Researcher: The target is a DUF3768 domain-containing protein from Alphaproteobacteria: MAATAYQTVEPGQADYALIGQQNDAFRKGLPEGGEGIIVQTTAIDDMGPSYVAACLAQIVAYDDFTEDNDPHGTREMGFMEIMGRKVWFKIDLYDENYKYGTSAPTDLSKTRRVLTILFPSDY

The starting minibinder is: RIRYVVKDEMTAREIGQNLFLFIQENIPESEFPEIANSPEILDELYKRFLVFIEEERERQARER

Modelled complex:
């Protein structure tokens, strides 16, 4: 440790950073994000396949995570604008059967991600 | 590596996801925000994607 302030990495903070890396990988379609599915609300689907593709493209490119909108650094929720409309994505972490929340969020073999694309009114 | 799902019938969700894979393979990521907010560019990419998918269906049929 340098003479600067010592930063203690708590187990929860280390997990948050790894969860954030895994969430980034998942939304970019990379294997380090593990297994999961992408879903969208009926309202998003009703906009049509080109709009869904636009949302997915922006999700891959999204990097507007701040301390205000992502205070733990888990990068699990994003706030976008697509063709003049606010669109959100969120990533929820489940167990292997998509039944309960995961008990081991950093263990990709025991965790399944669900990325949901939604309008704010669907929240 | 993600492979295209090519079927006789695809849901709107499957079409949108496959169109995105087509964009991802053909367009640099740095252009994605512009594409996401340009209906004209997306419409052109969608037309090109439909041509590509029909060609892929024909190619797979010849392999049977």
């Amino acid at each position: 440790m340098a003479a600067t302030a010592y930063q203690t990495v708590e187990p929860g903070q280390a997990d948050y950073a790894l969860i954030g890396q895994q969430n980034d990988a998942f939304r970019k379609g990379l294997p380090e994000g593990g297994e999961g599915i992408i879903v969208q609300t009926t309202a998003i689907d009703d906009m049509g396949p080109s709009y869904v593709a636009a949302c997915l493209a922006q999700i891959v490119a999204y990097d507007d995570f701040t301390e205000d909108n992502d205070p733990h650094g888990t990068r699990e929720m994003g706030f976008m604008e697509i063709m003049g409309r606010k669109v959100w994505f969120k990533i929820d972490l489940y167990d292997e059967n998509y039944k309960y929340g995961t008990s081991a969020p950093t263990d990709l073999s025991k965790t399944r991600r669900v990325l949901t694309i939604l309008f704010p009114s669907d929240y | 590596r993600i492979r295209y799902v090519v079927k006789d019938e695809m849901t709107a969700r499957e079409i949108g996801q496959n169109l995105f894979l087509f964009i991802q393979e053909n367009i640099p990521e740095s252009e994605f925000p512009e594409i996401a907010n340009s209906p004209e560019i997306l419409d052109e990419l969608y037309k090109r994607f439909l041509v590509f998918i029909e060609e892929e269906r024909e190619r797979q049929a010849r392999e049977r």

How does it sit?

Modeller: Its helices cover a largely nonpolar, helical stretch of the target, from Pro49 to Ala61, and reach the target's loop residue Met83. All structures and binding effects here come from computation, not measurement.

Researcher: Take the binder mutation F32I. Phe32 rests on the target's Ala57 and Val60. Should we expect an improvement?

Modeller: No, expect a steep decline, with no reliable pose. The shorter, branched isoleucine probably cannot cover that surface as the ring does.

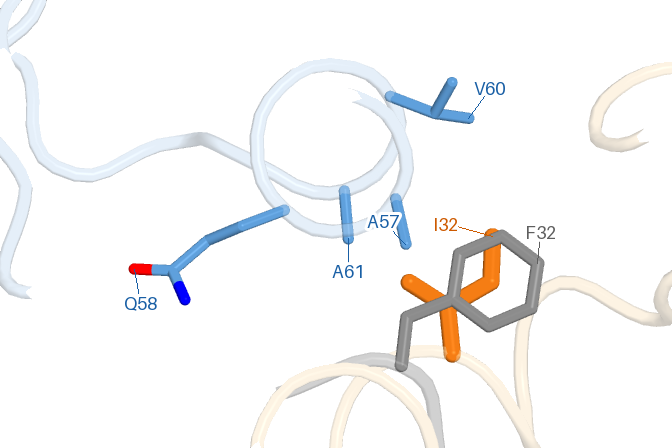
F32I near target Ala57 and Val60, with the old side chain gray, the new one orange and target residues blue. In every panel, a dashed line is a polar contact in that particular model; the text follows the consensus of the predictions, so the two can differ.

Researcher: Binder Phe20 lies against target Ala53, Leu56, Ala57 and Val60. Does F20Y make the binder less sticky?

Modeller: Yes, far less sticky in the prediction. Tyrosine adds only a hydroxyl, so this nonpolar site may lack room or a partner for it.

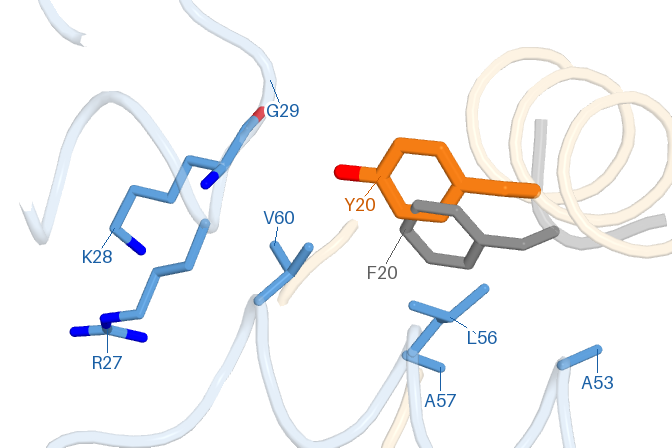
F20Y laid onto the reference pose, near target Lys28, Leu56 and Val60.

Researcher: How would you describe the impact of F20R, at the same site?

Modeller: Strongly negative, most likely. No dependable pose emerges, perhaps because burying a charge among those nonpolar side chains is costly.

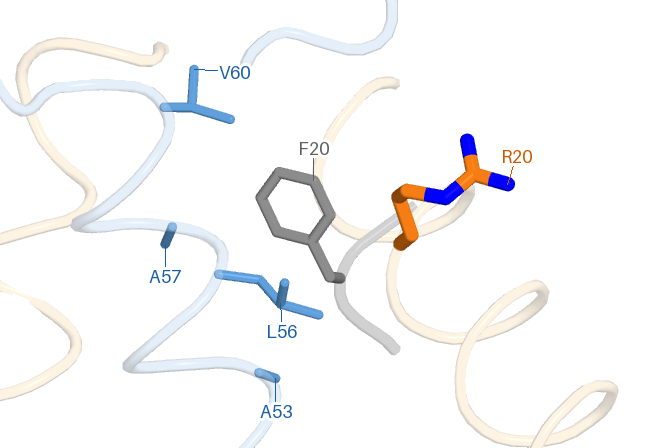
F20R overlaid on the reference pose beside target Ala53, Leu56, Ala57 and Val60.

Researcher: Binder Tyr46 leans on target Pro49. True or false: Y46G would favor binding.

Modeller: False; it is predicted to disfavor binding heavily. Glycine removes the ring and may also loosen the binder's third helix.

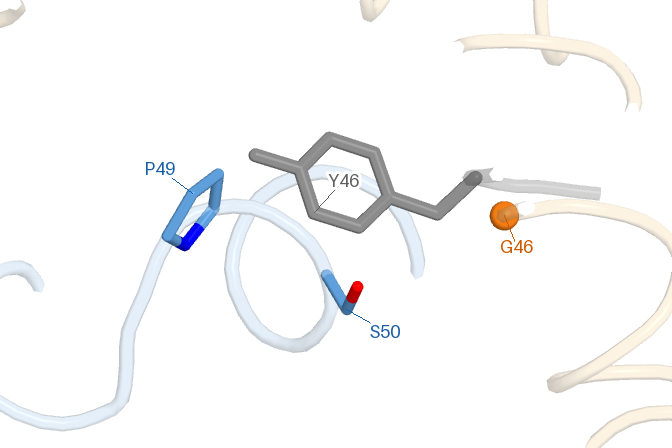
Y46G placed on the reference pose, with target Pro49 and Ser50.

Researcher: Should A36L improve things? Binder Ala36 sits against target Ala54 and Gln58.

Modeller: No, expect a large decline. The helices probably approach too closely here to accommodate leucine.

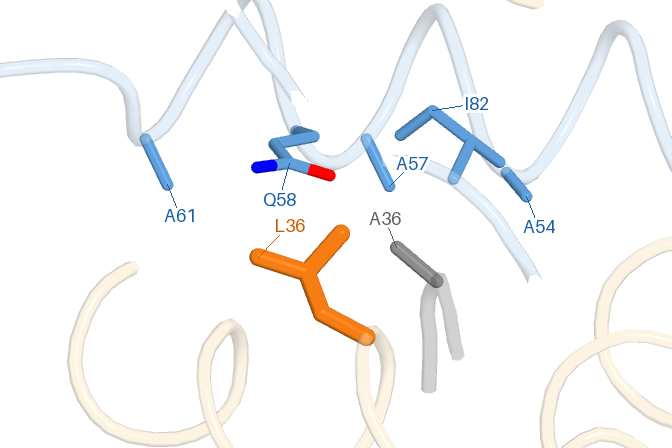
A36L among target Ala54, Ala57, Gln58 and Ile82.

Researcher: L19H/F20T/N37Q changes the binder's Phe20, its Leu19, which touches target Ala53, and its Asn37, which hydrogen-bonds to the backbone of target Met83. Is this candidate less sticky?

Modeller: Yes, much less, as modelled. Losing nonpolar coverage is a plausible cause, but this candidate cannot separate the mutations' effects.

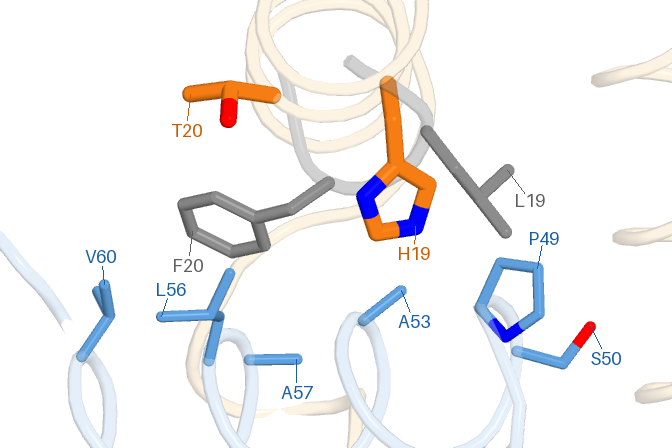
L19H and F20T on the reference pose, near target Ser50, Ala53 and Leu56.

Researcher: Binder Ala12 only grazes target Pro49. What impact would A12L have?

Modeller: Positive, most likely. Leucine settles against Pro49, apparently closing a gap with nonpolar surface. This candidate replaces the starting design as the reference.

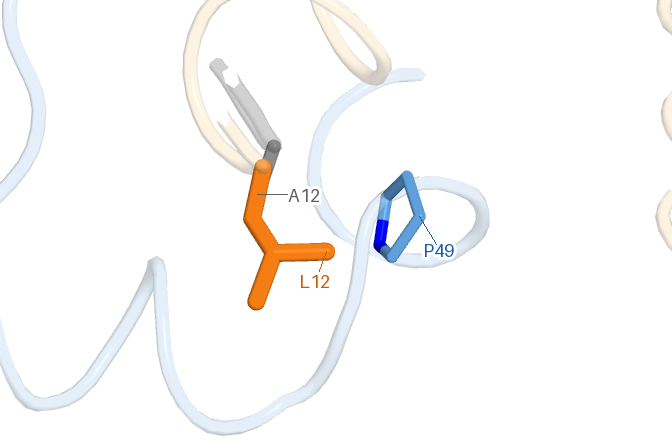
A12L beside target Pro49.

Researcher: True or false: on that reference, F20V would favor binding, replacing the ring over target Leu56 and its neighbors.

Modeller: False; predicted binding falls sharply. Valine is nonpolar but probably too short to span the patch.

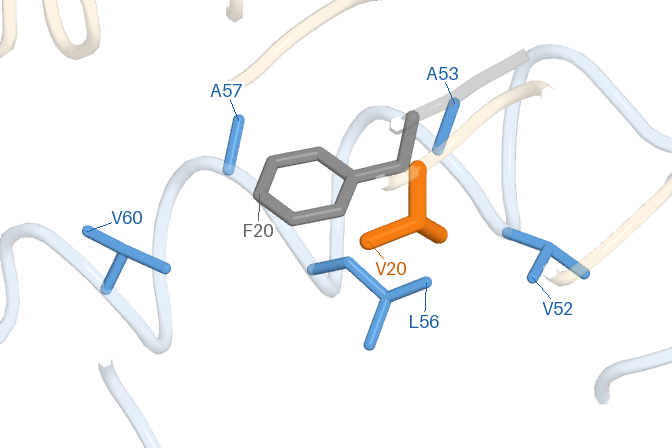
F20V laid onto the reference pose, near target Ala53, Leu56 and Val60.

Researcher: If we replaced that ring through F20M, should we expect improvement?

Modeller: No, expect a severe decline. Methionine is longer than valine but flexible. Together, the substitutions suggest that this site needs a flat, wholly nonpolar ring.

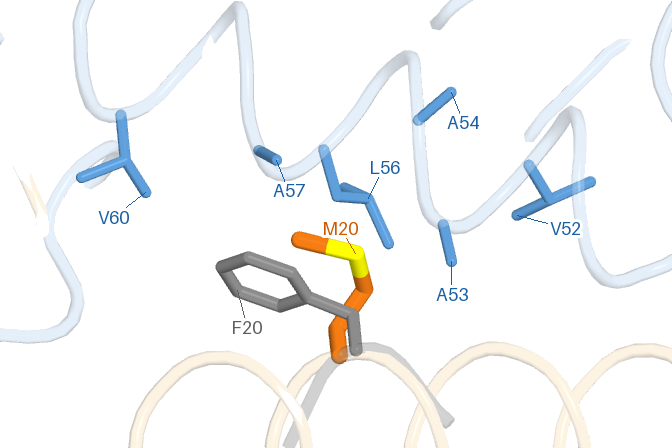
F20M overlaid on the reference pose, with target Ala53, Leu56, Ala57 and Val60.

Researcher: Consider G16N/F32I/S38W. Binder Gly16 skims target Pro49, Val52, Ala53 and Leu56; Phe32 covers target Ala57 and Val60; Ser38 brushes target Met83. Does stickiness drop?

Modeller: Yes, the computed drop is large. F32I was damaging alone and could account for it, so the other mutations cannot be judged here.

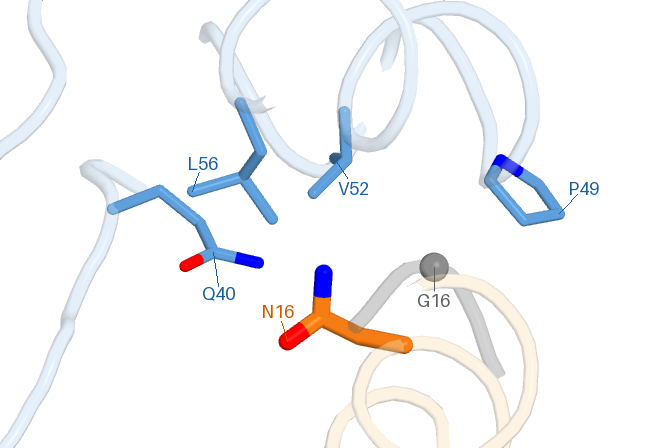
G16N on the reference pose, near target Gln40, Pro49, Val52 and Leu56.

Researcher: Binder Glu29 forms a salt bridge with target Lys28 and touches target Val60. How would E29G affect binding?

Modeller: Very negatively, most likely. Glycine offers neither the charge nor the packing, and may destabilize the binder's second helix.

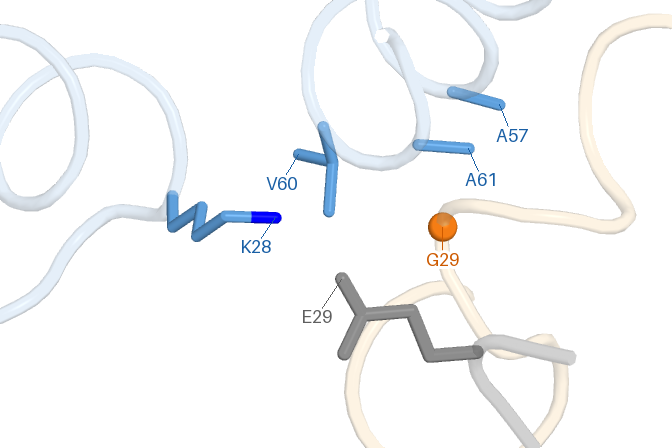
E29G placed on the reference pose beside target Lys28 and Val60.

Researcher: Binder Pro33 rests on target Ala61. True or false: P33H would favor binding.

Modeller: False; it is expected to weaken binding. Histidine hydrogen-bonds to target Gln58, but that seemingly fails to repay the lost packing on Ala61.

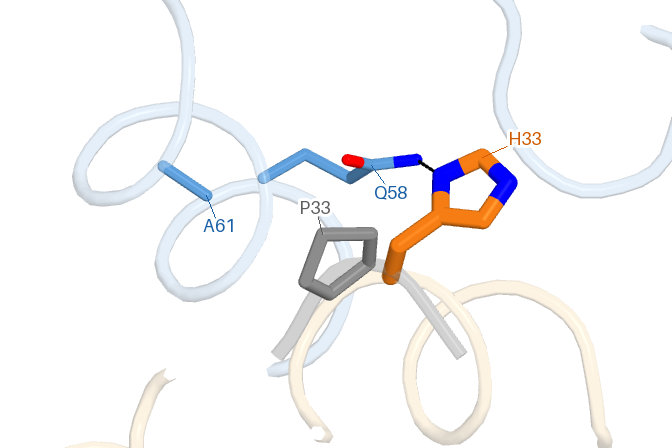
P33H with target Gln58 and Ala61.

Researcher: R13Y/F20N/N37L replaces the binder's Phe20 ring, its backbone-binding Asn37, and its Arg13, which touches target Gln40 and pairs with target Asp45. Should we expect improvement?

Modeller: No, expect a major decline, without a trustworthy pose. Losing Phe20 may be enough, though no mutation is isolated.

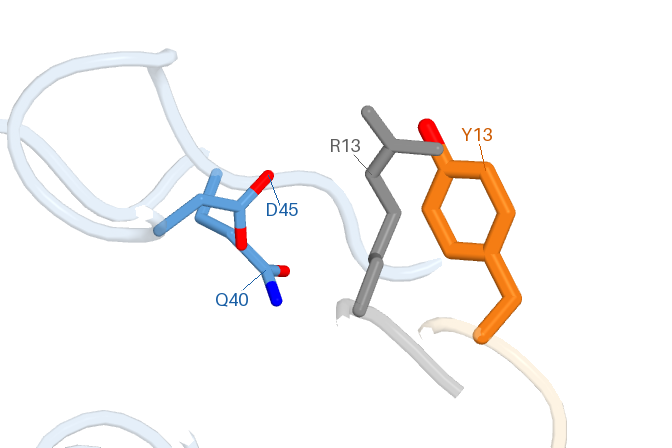
R13Y laid onto the reference pose, near target Gln40 and Asp45.

Researcher: What about N37Q alone, changing the amide that bonds to target Met83? Is the binder less sticky?

Modeller: No, it is predicted to become stickier. Glutamine keeps the Met83 backbone bond and also reaches the backbone of target Glu81, presumably through its extra length. Binder Arg13 gains packing against target Asp45 too. The L19H/F20T/N37Q decline therefore probably came from the other mutations. The reference now carries A12L/N37Q.

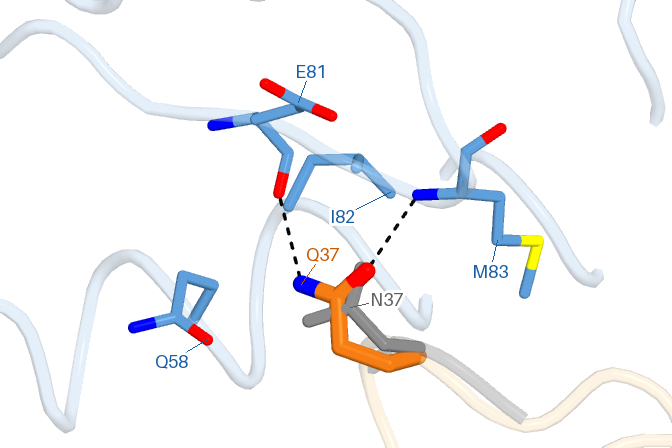
N37Q beside target Glu81, Ile82 and Met83.

Researcher: Binder Gly16 now lightly contacts target Pro49, Val52 and Ala53. How would you describe the impact of G16M?

Modeller: Sharply negative, most likely. Glycine probably lets the first helix lie close to the target, leaving little room for a side chain.

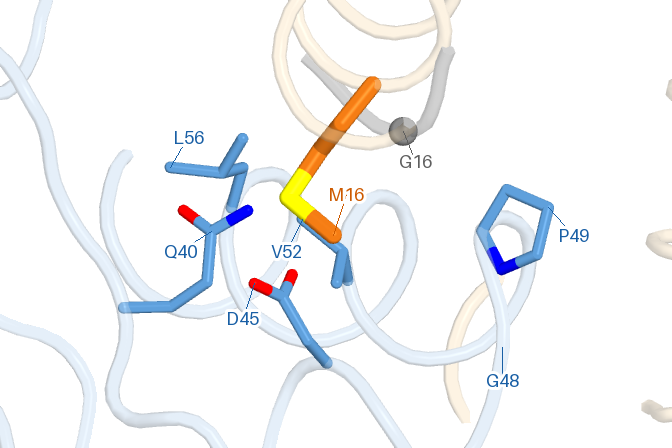
G16M overlaid on the reference pose, near target Pro49, Val52 and Leu56.

Researcher: In I2P/R13G/I53M, binder Ile2 and Ile53 have no lasting target contact, while Arg13 lies against target Asp45 and forms a salt bridge with it. True or false: this would favor binding.

Modeller: True, by prediction, so it becomes the reference. Binder Pro2 and Met53 make no stable contact either, and Gly13 just grazes target Gln40, Asp45 and Val52. The salt bridge goes, as does binder Gln24's hydrogen bond to the backbone of target Lys28. However, binder Leu12 now meets target Asp45, and binder Leu19 meets target Ser50. Removing arginine may let the helix settle differently, but the contacts don't establish which mutation helps.

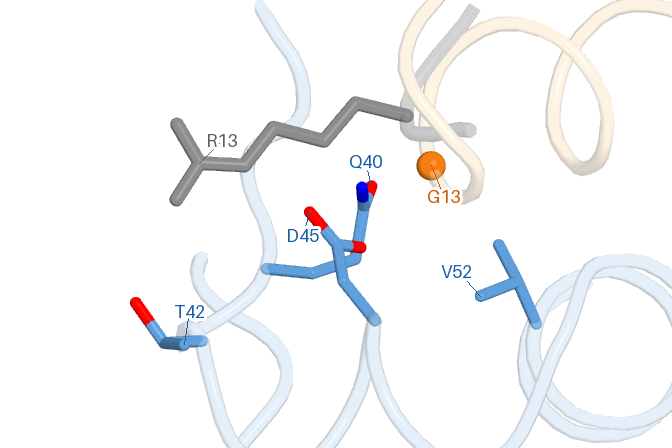
R13G with target Gln40, Asp45 and Val52.

Researcher: Which design is best overall?

Modeller: The one carrying I2P/A12L/R13G/N37Q/I53M, with a confidently modelled interface and far better predicted binding than the start: RPRYVVKDEMTLGEIGQNLFLFIQENIPESEFPEIAQSPEILDELYKRFLVFMEEERERQARER

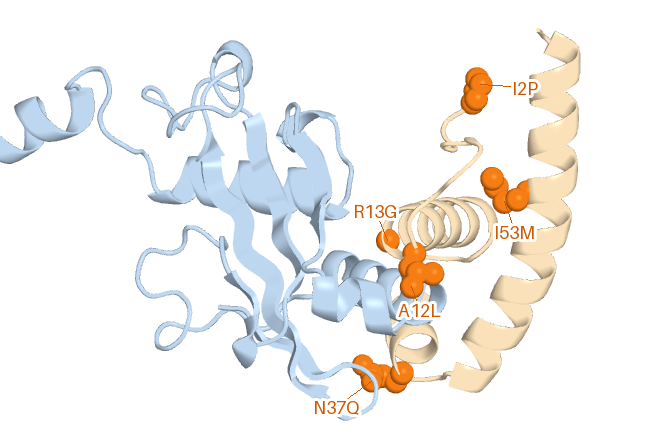
The final complex, with the target pale blue, the binder pale orange and side chains changed from the start as orange spheres.

Researcher: What does this target want from a binder?

Modeller: The predictions favor phenylalanines at binder positions 20 and 32, covering the target helix from Ala53 to Val60. Around them, they favor leucine at 12 against target Pro49, glutamate at 29 near target Lys28 and Val60, proline at 33 on target Ala61, and glutamine at 37 reaching the target backbone at Glu81 and Met83. Binder Ile15, Leu19, Pro39 and Leu42 add nonpolar contact, and binder Gln17 hydrogen-bonds to target Ile38 and Gln40, though none of these is varied alone.

They disfavor replacing Phe20, even with tyrosine, adding bulk at binder Gly16 or Ala36, and putting glycine at 29 or 46, although Tyr46 is not among the final design's main contacts. Polar contacts need judging in context: a candidate that gains a hydrogen bond at 33 has weaker predicted binding, while one that gives up the salt bridge at 13, alongside other mutations, comes out ahead.